The target is a DUF1508 domain-containing protein from Amycolatopsis.

Target sequence: MSTNTNHNAPAGTWEPEVPTEDGYAVWSFSTEYDGSENYYAEVEATKDGWFTWTVGEAFPGGRLLAENDAPTLEKAQQHAERRFAQEVNQ

Starting antibody Fv, with heavy (HC) and light (LC) chains each numbered sequentially: VH: QVQLVQSGAEVKKPGSSVKVSCKSSGGDFADYVISWVRQAPGQGLDWMGGIKPINDATAYAQKFQGRVTISADIFSNTAYMELNSLTSEDTAVYFCARSLTKYSAHTLAVWGQGTTVTVSS VL: QSALTQPPAVSGTPGQRVTISCSGSDSNIGSNFVNWYQQFPGTAPKLLIYSNSRRPSVVPDRFSGSKSGTSASLAISGLQSEDEAEYYCAAFDNSLRALVFGGGTQLTVL

Modelled complex:
Amino acid sequence: MSTNTNHNAPAGTWEPEVPTEDGYAVWSFSTEYDGSENYYAEVEATKDGWFTWTVGEAFPGGRLLAENDAPTLEKAQQHAERRFAQEVNQ
Amino acid sequence: QVQLVQSGAEVKKPGSSVKVSCKSSGGDFADYVISWVRQAPGQGLDWMGGIKPINDATAYAQKFQGRVTISADIFSNTAYMELNSLTSEDTAVYFCARSLTKYSAHTLAVWGQGTTVTVSS
Amino acid sequence: QSALTQPPAVSGTPGQRVTISCSGSDSNIGSNFVNWYQQFPGTAPKLLIYSNSRRPSVVPDRFSGSKSGTSASLAISGLQSEDEAEYYCAAFDNSLRALVFGGGTQLTVL
């Protein structure tokens, strides 16, 4: 596992959320780092046993910035954190 | 299990304002985006804007900017949409909808029943 | 004048497979997930497909969605009379900073 993160990258925790209407688990990344409130990182389990990770702007007119699938929750979270840190530090 | 219940039908005169409410029950409200979408008779869906109640962050479609105000009250789990300077072209059904997930407003997962607003002289 | 273009009407007979197209641009479908909504007369829209191809558990598996480039498609296999409704595609548009819908497609089951 790579630990090459930006030194300004927010430290945080993944919190389980209320599942989607179809019952699939969702996690969101929670942090107190300044500027992080404008972005989100989420992971949603898919019915094929994979995980989709998403990073976007965390307000009603916000854009989707990145998404992709990963075979495990841990990998999805790592990808989302890396992309989230890039957005917060730009 | 989340439900959105909207206020009742309104009949308004041109030049007046209307304020529609959208009360959430059976699930979380404050962290989800509530969007407002209208549908004129026989027409399609038209996104007006949305709000994230916990921090009052809003966005408005350009076509409604300056005439619409979207607000929310986290203590009553209610969102509001107020449209000013009404004309007959504002006659429509107004829907509220809650986002699928807490952060992205792009997917409208739960919809209210709609509020008919009729503007006529 | 919709940012997303749909055929205004499609029809089929019970048991057929029909498709509804949705054409957009790089700023909407090309950059964002596509959702589909089903609306029966006099009712609110209902989420049918989200994130291009995902189906809520209450939606029958004969509904499917796909996306390629700046276009999306909703397919309905095993068409049933209860599928007669209006169908809308939707996506966020980065240039408009707004959610945009297609003009809607009325599906008639003959």

All structures and binding outcomes described here are predicted by computation rather than measured in a laboratory.

## Step 1: HC 102, HC 106 and LC 97

The substitutions are HC Lys102 to Pro, HC His106 to Tyr and LC Arg97 to Asp. The lysine forms a salt bridge with target Glu17, the histidine hydrogen-bonds to the target's Gly62 backbone, and the arginine pairs with target Glu57 while lying against Arg63.

The variant ranks far worse than the starting design and is dropped. It cannot be placed reliably on the target, and no single substitution can be blamed.

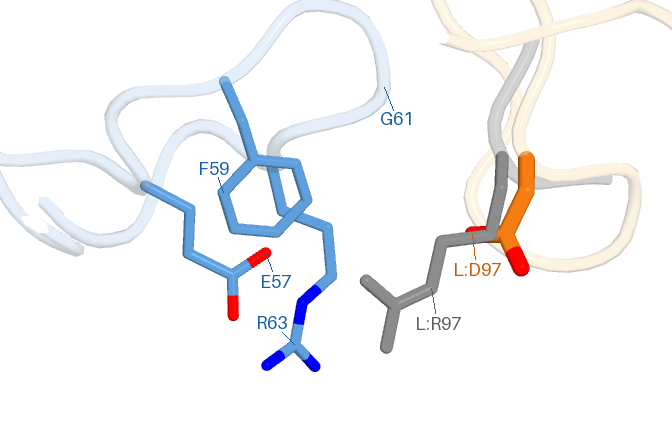
LC Arg97 (gray) to Asp (orange), overlaid on the earlier pose, with target Glu57, Phe59, Gly61 and Arg63 in blue. Dashes in these pictures mark polar contacts in a single prediction; the discussion ignores those that don't recur across predictions.

## Step 2: HC 106

HC His106 to Tyr is now made alone, replacing the side chain that bonds to target Gly62.

Predicted binding is again far worse, so the starting design stays. No dependable binding pose emerges, suggesting that this interface, as it stands, cannot accommodate the larger ring or spare the hydrogen bond.

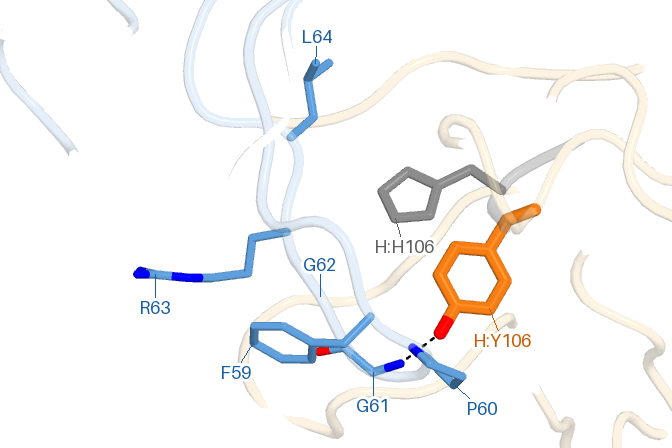
HC His106 to Tyr beside the target loop from Phe59 to Leu64.

## Step 3: LC 32

LC Asn32 to Asp alters a CDR-L1 residue that only grazes target Leu64.

This design ranks better and becomes the running best. The aspartate still hardly reaches Leu64. Elsewhere, LC Arg97 gains a hydrogen bond to the target's Gly61 backbone, while CDR-H3 loses some contacts with target Glu17, Thr20 and Glu42. These shifts do not clearly explain the gain.

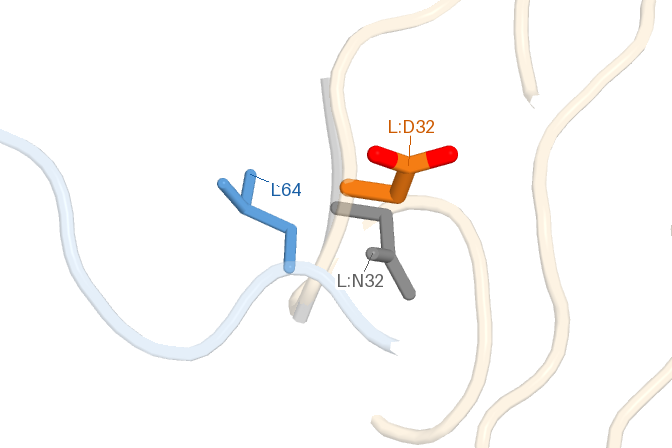
LC Asn32 to Asp beside target Leu64.

## Step 4: LC 92

LC Phe92 to Tyr adds a hydroxyl to a CDR-L3 ring resting on target Gly61, Gly62 and Arg63.

The result is a far poorer predicted binder and is set aside. The tyrosine keeps that packing and hydrogen-bonds to the Gly61 backbone. The CDR-H3 contacts lost in step 3 return, although HC His106 no longer lies against target Arg63. The contacts alone do not account for so large a drop.

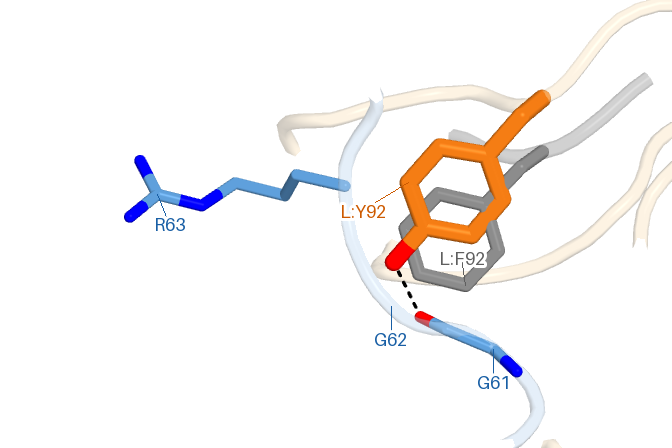
LC Phe92 to Tyr with target Gly61, Gly62 and Arg63.

## Step 5: HC 57, HC 106 and LC 54

This step combines HC Ala57 to Tyr, HC His106 to Tyr and LC Arg54 to His. On the target, the alanine touches Pro60, the histidine contacts Gly62, Arg63 and Leu64, and the arginine forms a salt bridge with Glu44.

The combination ranks far worse and is discarded. Its placement is uncertain, as in both earlier variants with HC Tyr106, though losing the Glu44 salt bridge may also matter.

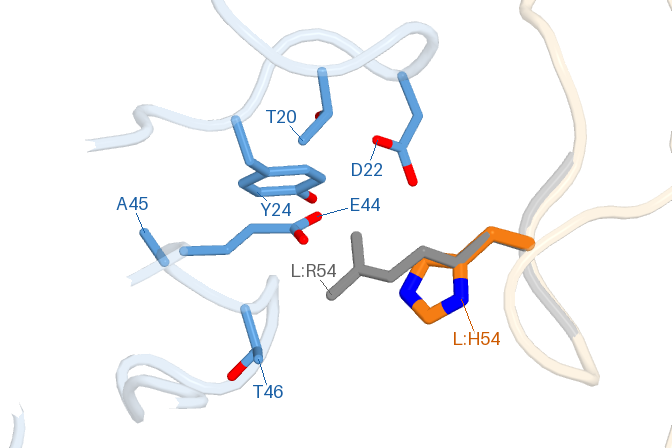
LC Arg54 to His, overlaid on the earlier pose, near target Asp22, Tyr24 and Glu44.

## Step 6: HC 104, LC 50 and LC 92

The substitutions are HC Ser104 to Arg, LC Tyr50 to Arg and LC Phe92 to Tyr. The CDR-H3 serine brushes target Tyr40, the framework tyrosine hydrogen-bonds to target Asp22, and the phenylalanine lies on target Gly61 through Arg63.

The variant is predicted to bind better, and all three substitutions enter the running best. HC Arg104 packs against target Tyr40 and Thr54 and forms salt bridges with Glu42 and Glu44. LC Arg50 pairs with target Asp22 and Glu44, while LC Tyr92 again bonds to the target's Gly61 backbone.

Since LC Tyr92 alone was unfavorable, the likeliest source of the gain is positive charge meeting this acidic patch. The step does not separate the two arginines' contributions.

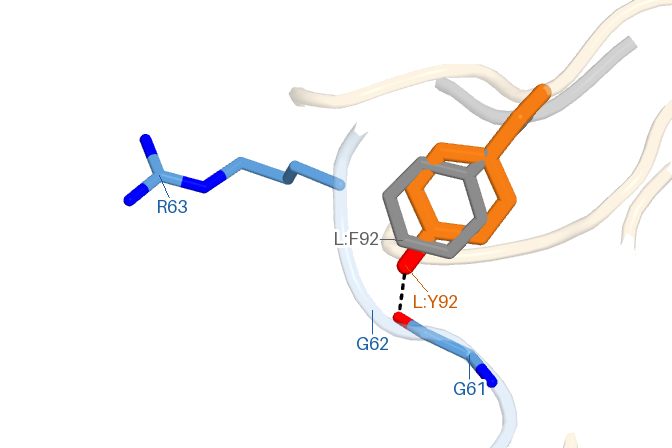
LC Phe92 to Tyr against target Gly61, Gly62 and Arg63.

## Step 7: HC 101

HC Thr101 to Tyr enlarges a CDR-H3 residue that touches and hydrogen-bonds to target Glu42.

The design ranks about the same, and threonine is retained. The tyrosine reaches target Thr20 and hydrogen-bonds to Glu44, but HC Arg104 loses its salt bridges. The gains and losses plausibly cancel.

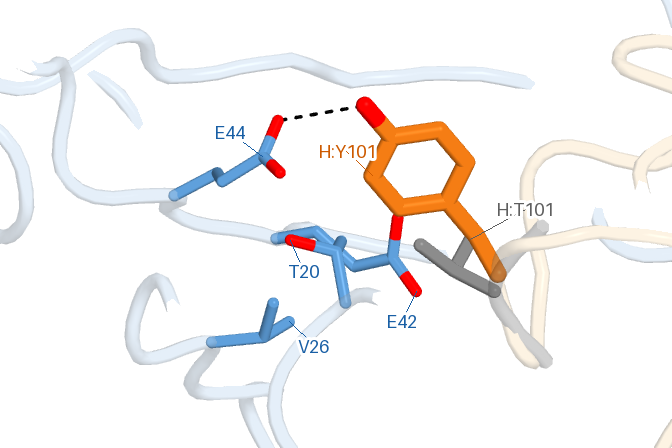
HC Thr101 to Tyr among target Thr20, Val26, Glu42 and Glu44.

## Step 8: HC 59, HC 100 and LC 56

HC Ala59 to Ser, HC Leu100 to Phe and LC Pro56 to Gly are made together. The alanine rests on target Pro60 and the leucine on Thr20, while the proline just reaches target Asp22.

This is a poorer predicted binder, and none is kept. The serine still meets Pro60, the phenylalanine adds contact with target Glu44, and the glycine remains peripheral. HC Lys102 loses its salt bridge to target Glu17, a possible cost that cannot be traced to one substitution.

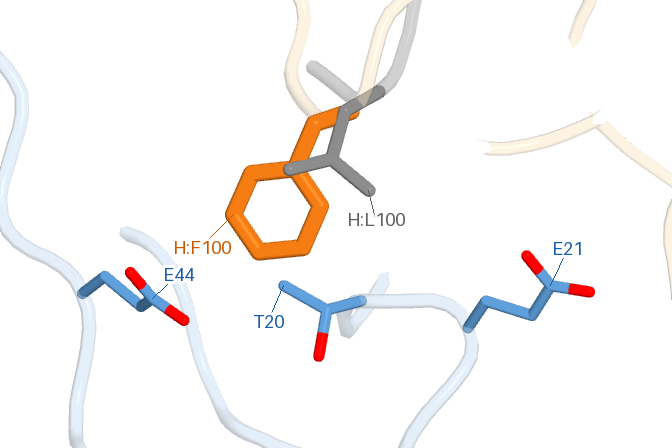
HC Leu100 to Phe near target Thr20, Glu21 and Glu44.

## Step 9: HC 33

HC Val33 to Phe replaces a small CDR-H1 side chain lying against target Pro60.

The variant ranks worse, so valine stays. The ring touches both Phe59 and Pro60 of the target, but LC Tyr92 loses its packing against target Gly62 and Arg63. Extra bulk on one side of this loop may disturb the fit on the other.

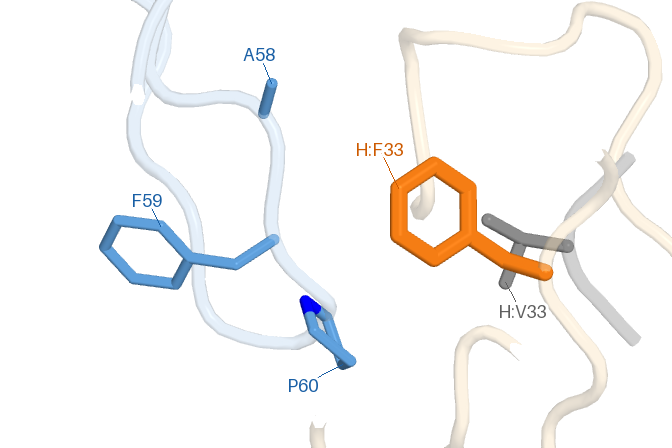
HC Val33 to Phe beside target Ala58, Phe59 and Pro60.

## Step 10: HC 51, HC 100 and HC 104

Here HC Ile51 to Thr accompanies HC Leu100 to Phe and HC Arg104 to Lys. On the target, the isoleucine skims Pro60, the leucine touches Thr20, and the arginine bridges Glu42 and Glu44 while contacting Tyr40 and Thr54.

Binding is predicted to be worse, and the running best stands. The threonine and phenylalanine keep their predecessors' contacts, while the lysine preserves the salt bridges but loses Tyr40. Arginine's flat guanidinium group may therefore offer more than charge, although HC Phe100, shared with step 8, is also a suspect.

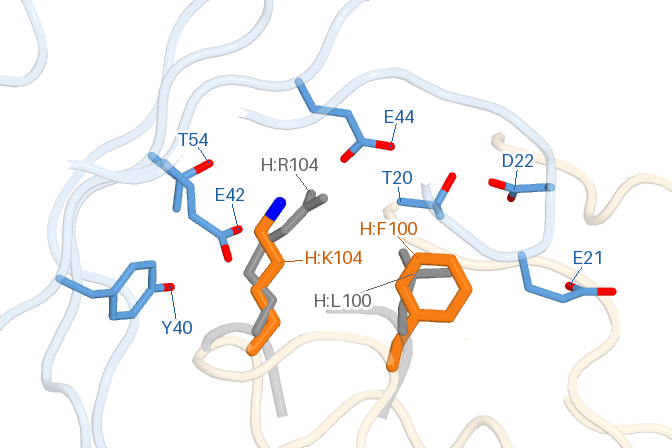
HC Arg104 to Lys and HC Leu100 to Phe, with target Thr20, Tyr40, Glu42, Glu44 and Thr54.

## Step 11: LC 50

LC Arg50 to Leu puts a hydrophobic side chain where arginine pairs with target Asp22 and Glu44.

This variant ranks far worse, and arginine remains. Leucine packs against target Tyr24 but can form neither salt bridge, and HC Lys102 trades its salt bridge with target Glu17 for a backbone hydrogen bond. Made alone, this substitution supports the inference that the acidic patch favors positive charge here.

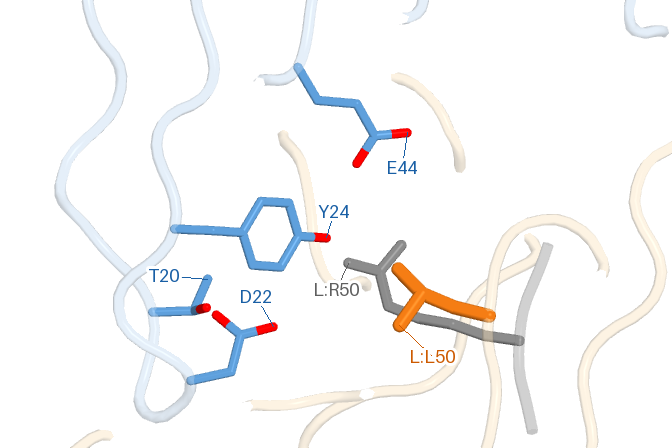
LC Arg50 to Leu among target Thr20, Asp22, Tyr24 and Glu44.

## Step 12: LC 33

LC Phe33 to Glu exchanges a CDR-L1 ring that lies on target Leu64 and Glu67.

The design is predicted to bind worse and is not carried forward. The packing disappears and the new carboxylate sits near that of Glu67, so lost contact and charge repulsion probably both contribute.

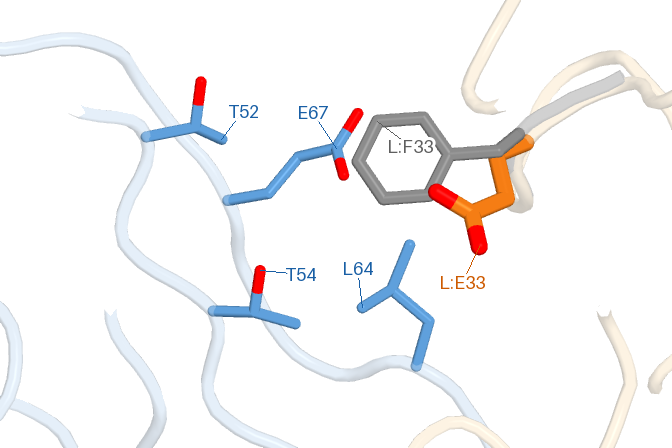
LC Phe33 to Glu with target Thr52, Thr54, Leu64 and Glu67.

## Step 13: HC 106

HC His106 to Tyr is made on the running best, where the histidine still hydrogen-bonds to the target's Gly62 backbone.

The variant is a better predicted binder and becomes the running best. The tyrosine packs against target Phe59 and Gly62 and hydrogen-bonds to the Pro60 backbone, while HC Ala57 loses contact with Pro60.

The same substitution ranked far worse in step 2, so the difference lies in the background acquired in steps 3 and 6. Perhaps the added salt bridges anchor the complex well enough for the larger ring to settle against the loop.

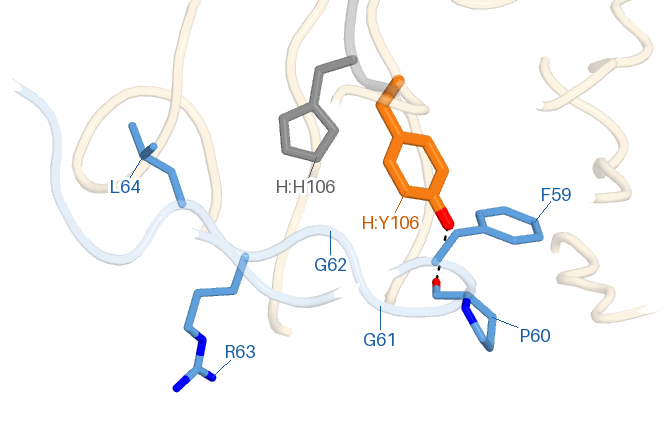
HC His106 to Tyr with the target loop from Phe59 to Leu64.

## Step 14: LC 94

LC Asn94 to His changes a CDR-L3 residue resting against target Arg63.

Predicted binding is essentially unchanged, and asparagine is kept. Histidine makes the same contact, suggesting that either polar side chain serves.

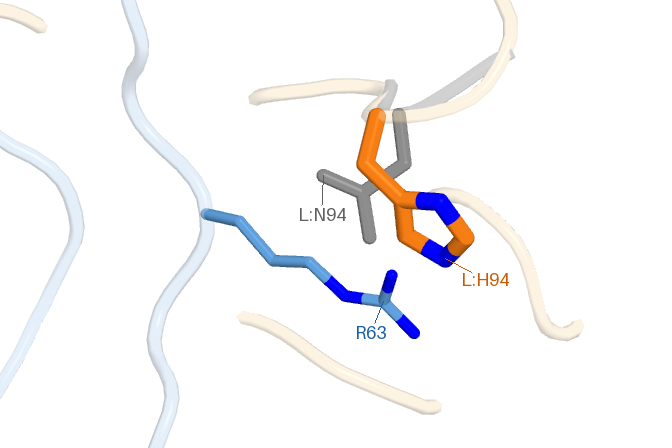
LC Asn94 to His beside target Arg63.

## Step 15: HC 57

HC Ala57 to Gly removes a CDR-H2 methyl group that now touches target Phe59.

The two designs rank about equally, so alanine stays. Glycine scarcely reaches Phe59, which implies that this small contact contributes little.

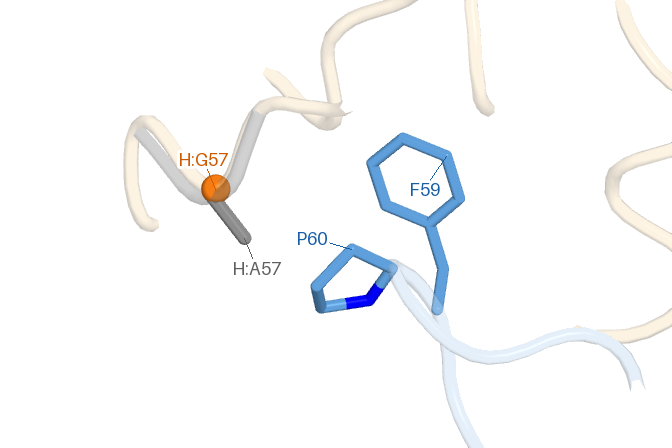
HC Ala57 to Gly near target Phe59 and Pro60.

## The resulting design

The overall best is the design from step 13, which ranks far better than the start and has a confidently predicted interface. It carries HC Ser104 to Arg, HC His106 to Tyr, LC Asn32 to Asp, LC Tyr50 to Arg and LC Phe92 to Tyr.

Final sequence: VH: QVQLVQSGAEVKKPGSSVKVSCKSSGGDFADYVISWVRQAPGQGLDWMGGIKPINDATAYAQKFQGRVTISADIFSNTAYMELNSLTSEDTAVYFCARSLTKYRAYTLAVWGQGTTVTVSS VL: QSALTQPPAVSGTPGQRVTISCSGSDSNIGSDFVNWYQQFPGTAPKLLIRSNSRRPSVVPDRFSGSKSGTSASLAISGLQSEDEAEYYCAAYDNSLRALVFGGGTQLTVL

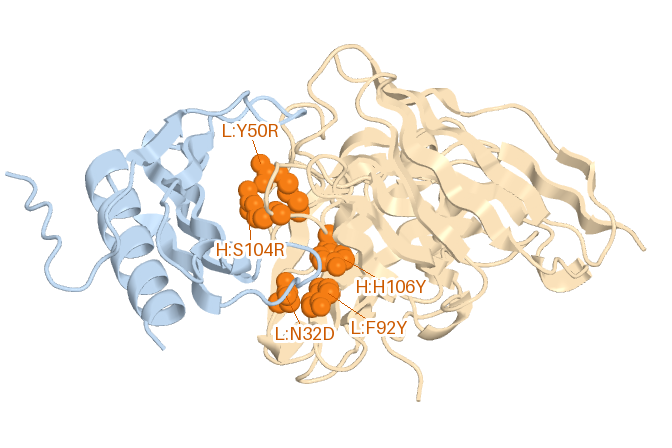
The final complex, with the target pale blue, the binder pale orange and the substituted side chains as orange spheres.

The predictions favor positive side chains facing target Asp22, Glu42 and Glu44. Arginine at LC 50 has the clearest support, joined in the model by HC Arg104 and LC Arg54, while HC Lys102 pairs with target Glu17.

Around the target loop from Phe59 to Leu64, they favor aromatic packing from LC Phe33 and HC Tyr106, the latter only with the other retained substitutions present. LC Asp32 is also favored, and ultimately hydrogen-bonds to the target's Leu64 backbone. LC Tyr92 covers target Gly62 and Arg63, but shows no benefit by itself.

The predictions argue against leucine at LC 50, an acid at LC 33 beside target Glu67, and a bulky ring at HC 33 or possibly HC 100. They give little reason to add a contact at the expense of established salt bridges or loop packing.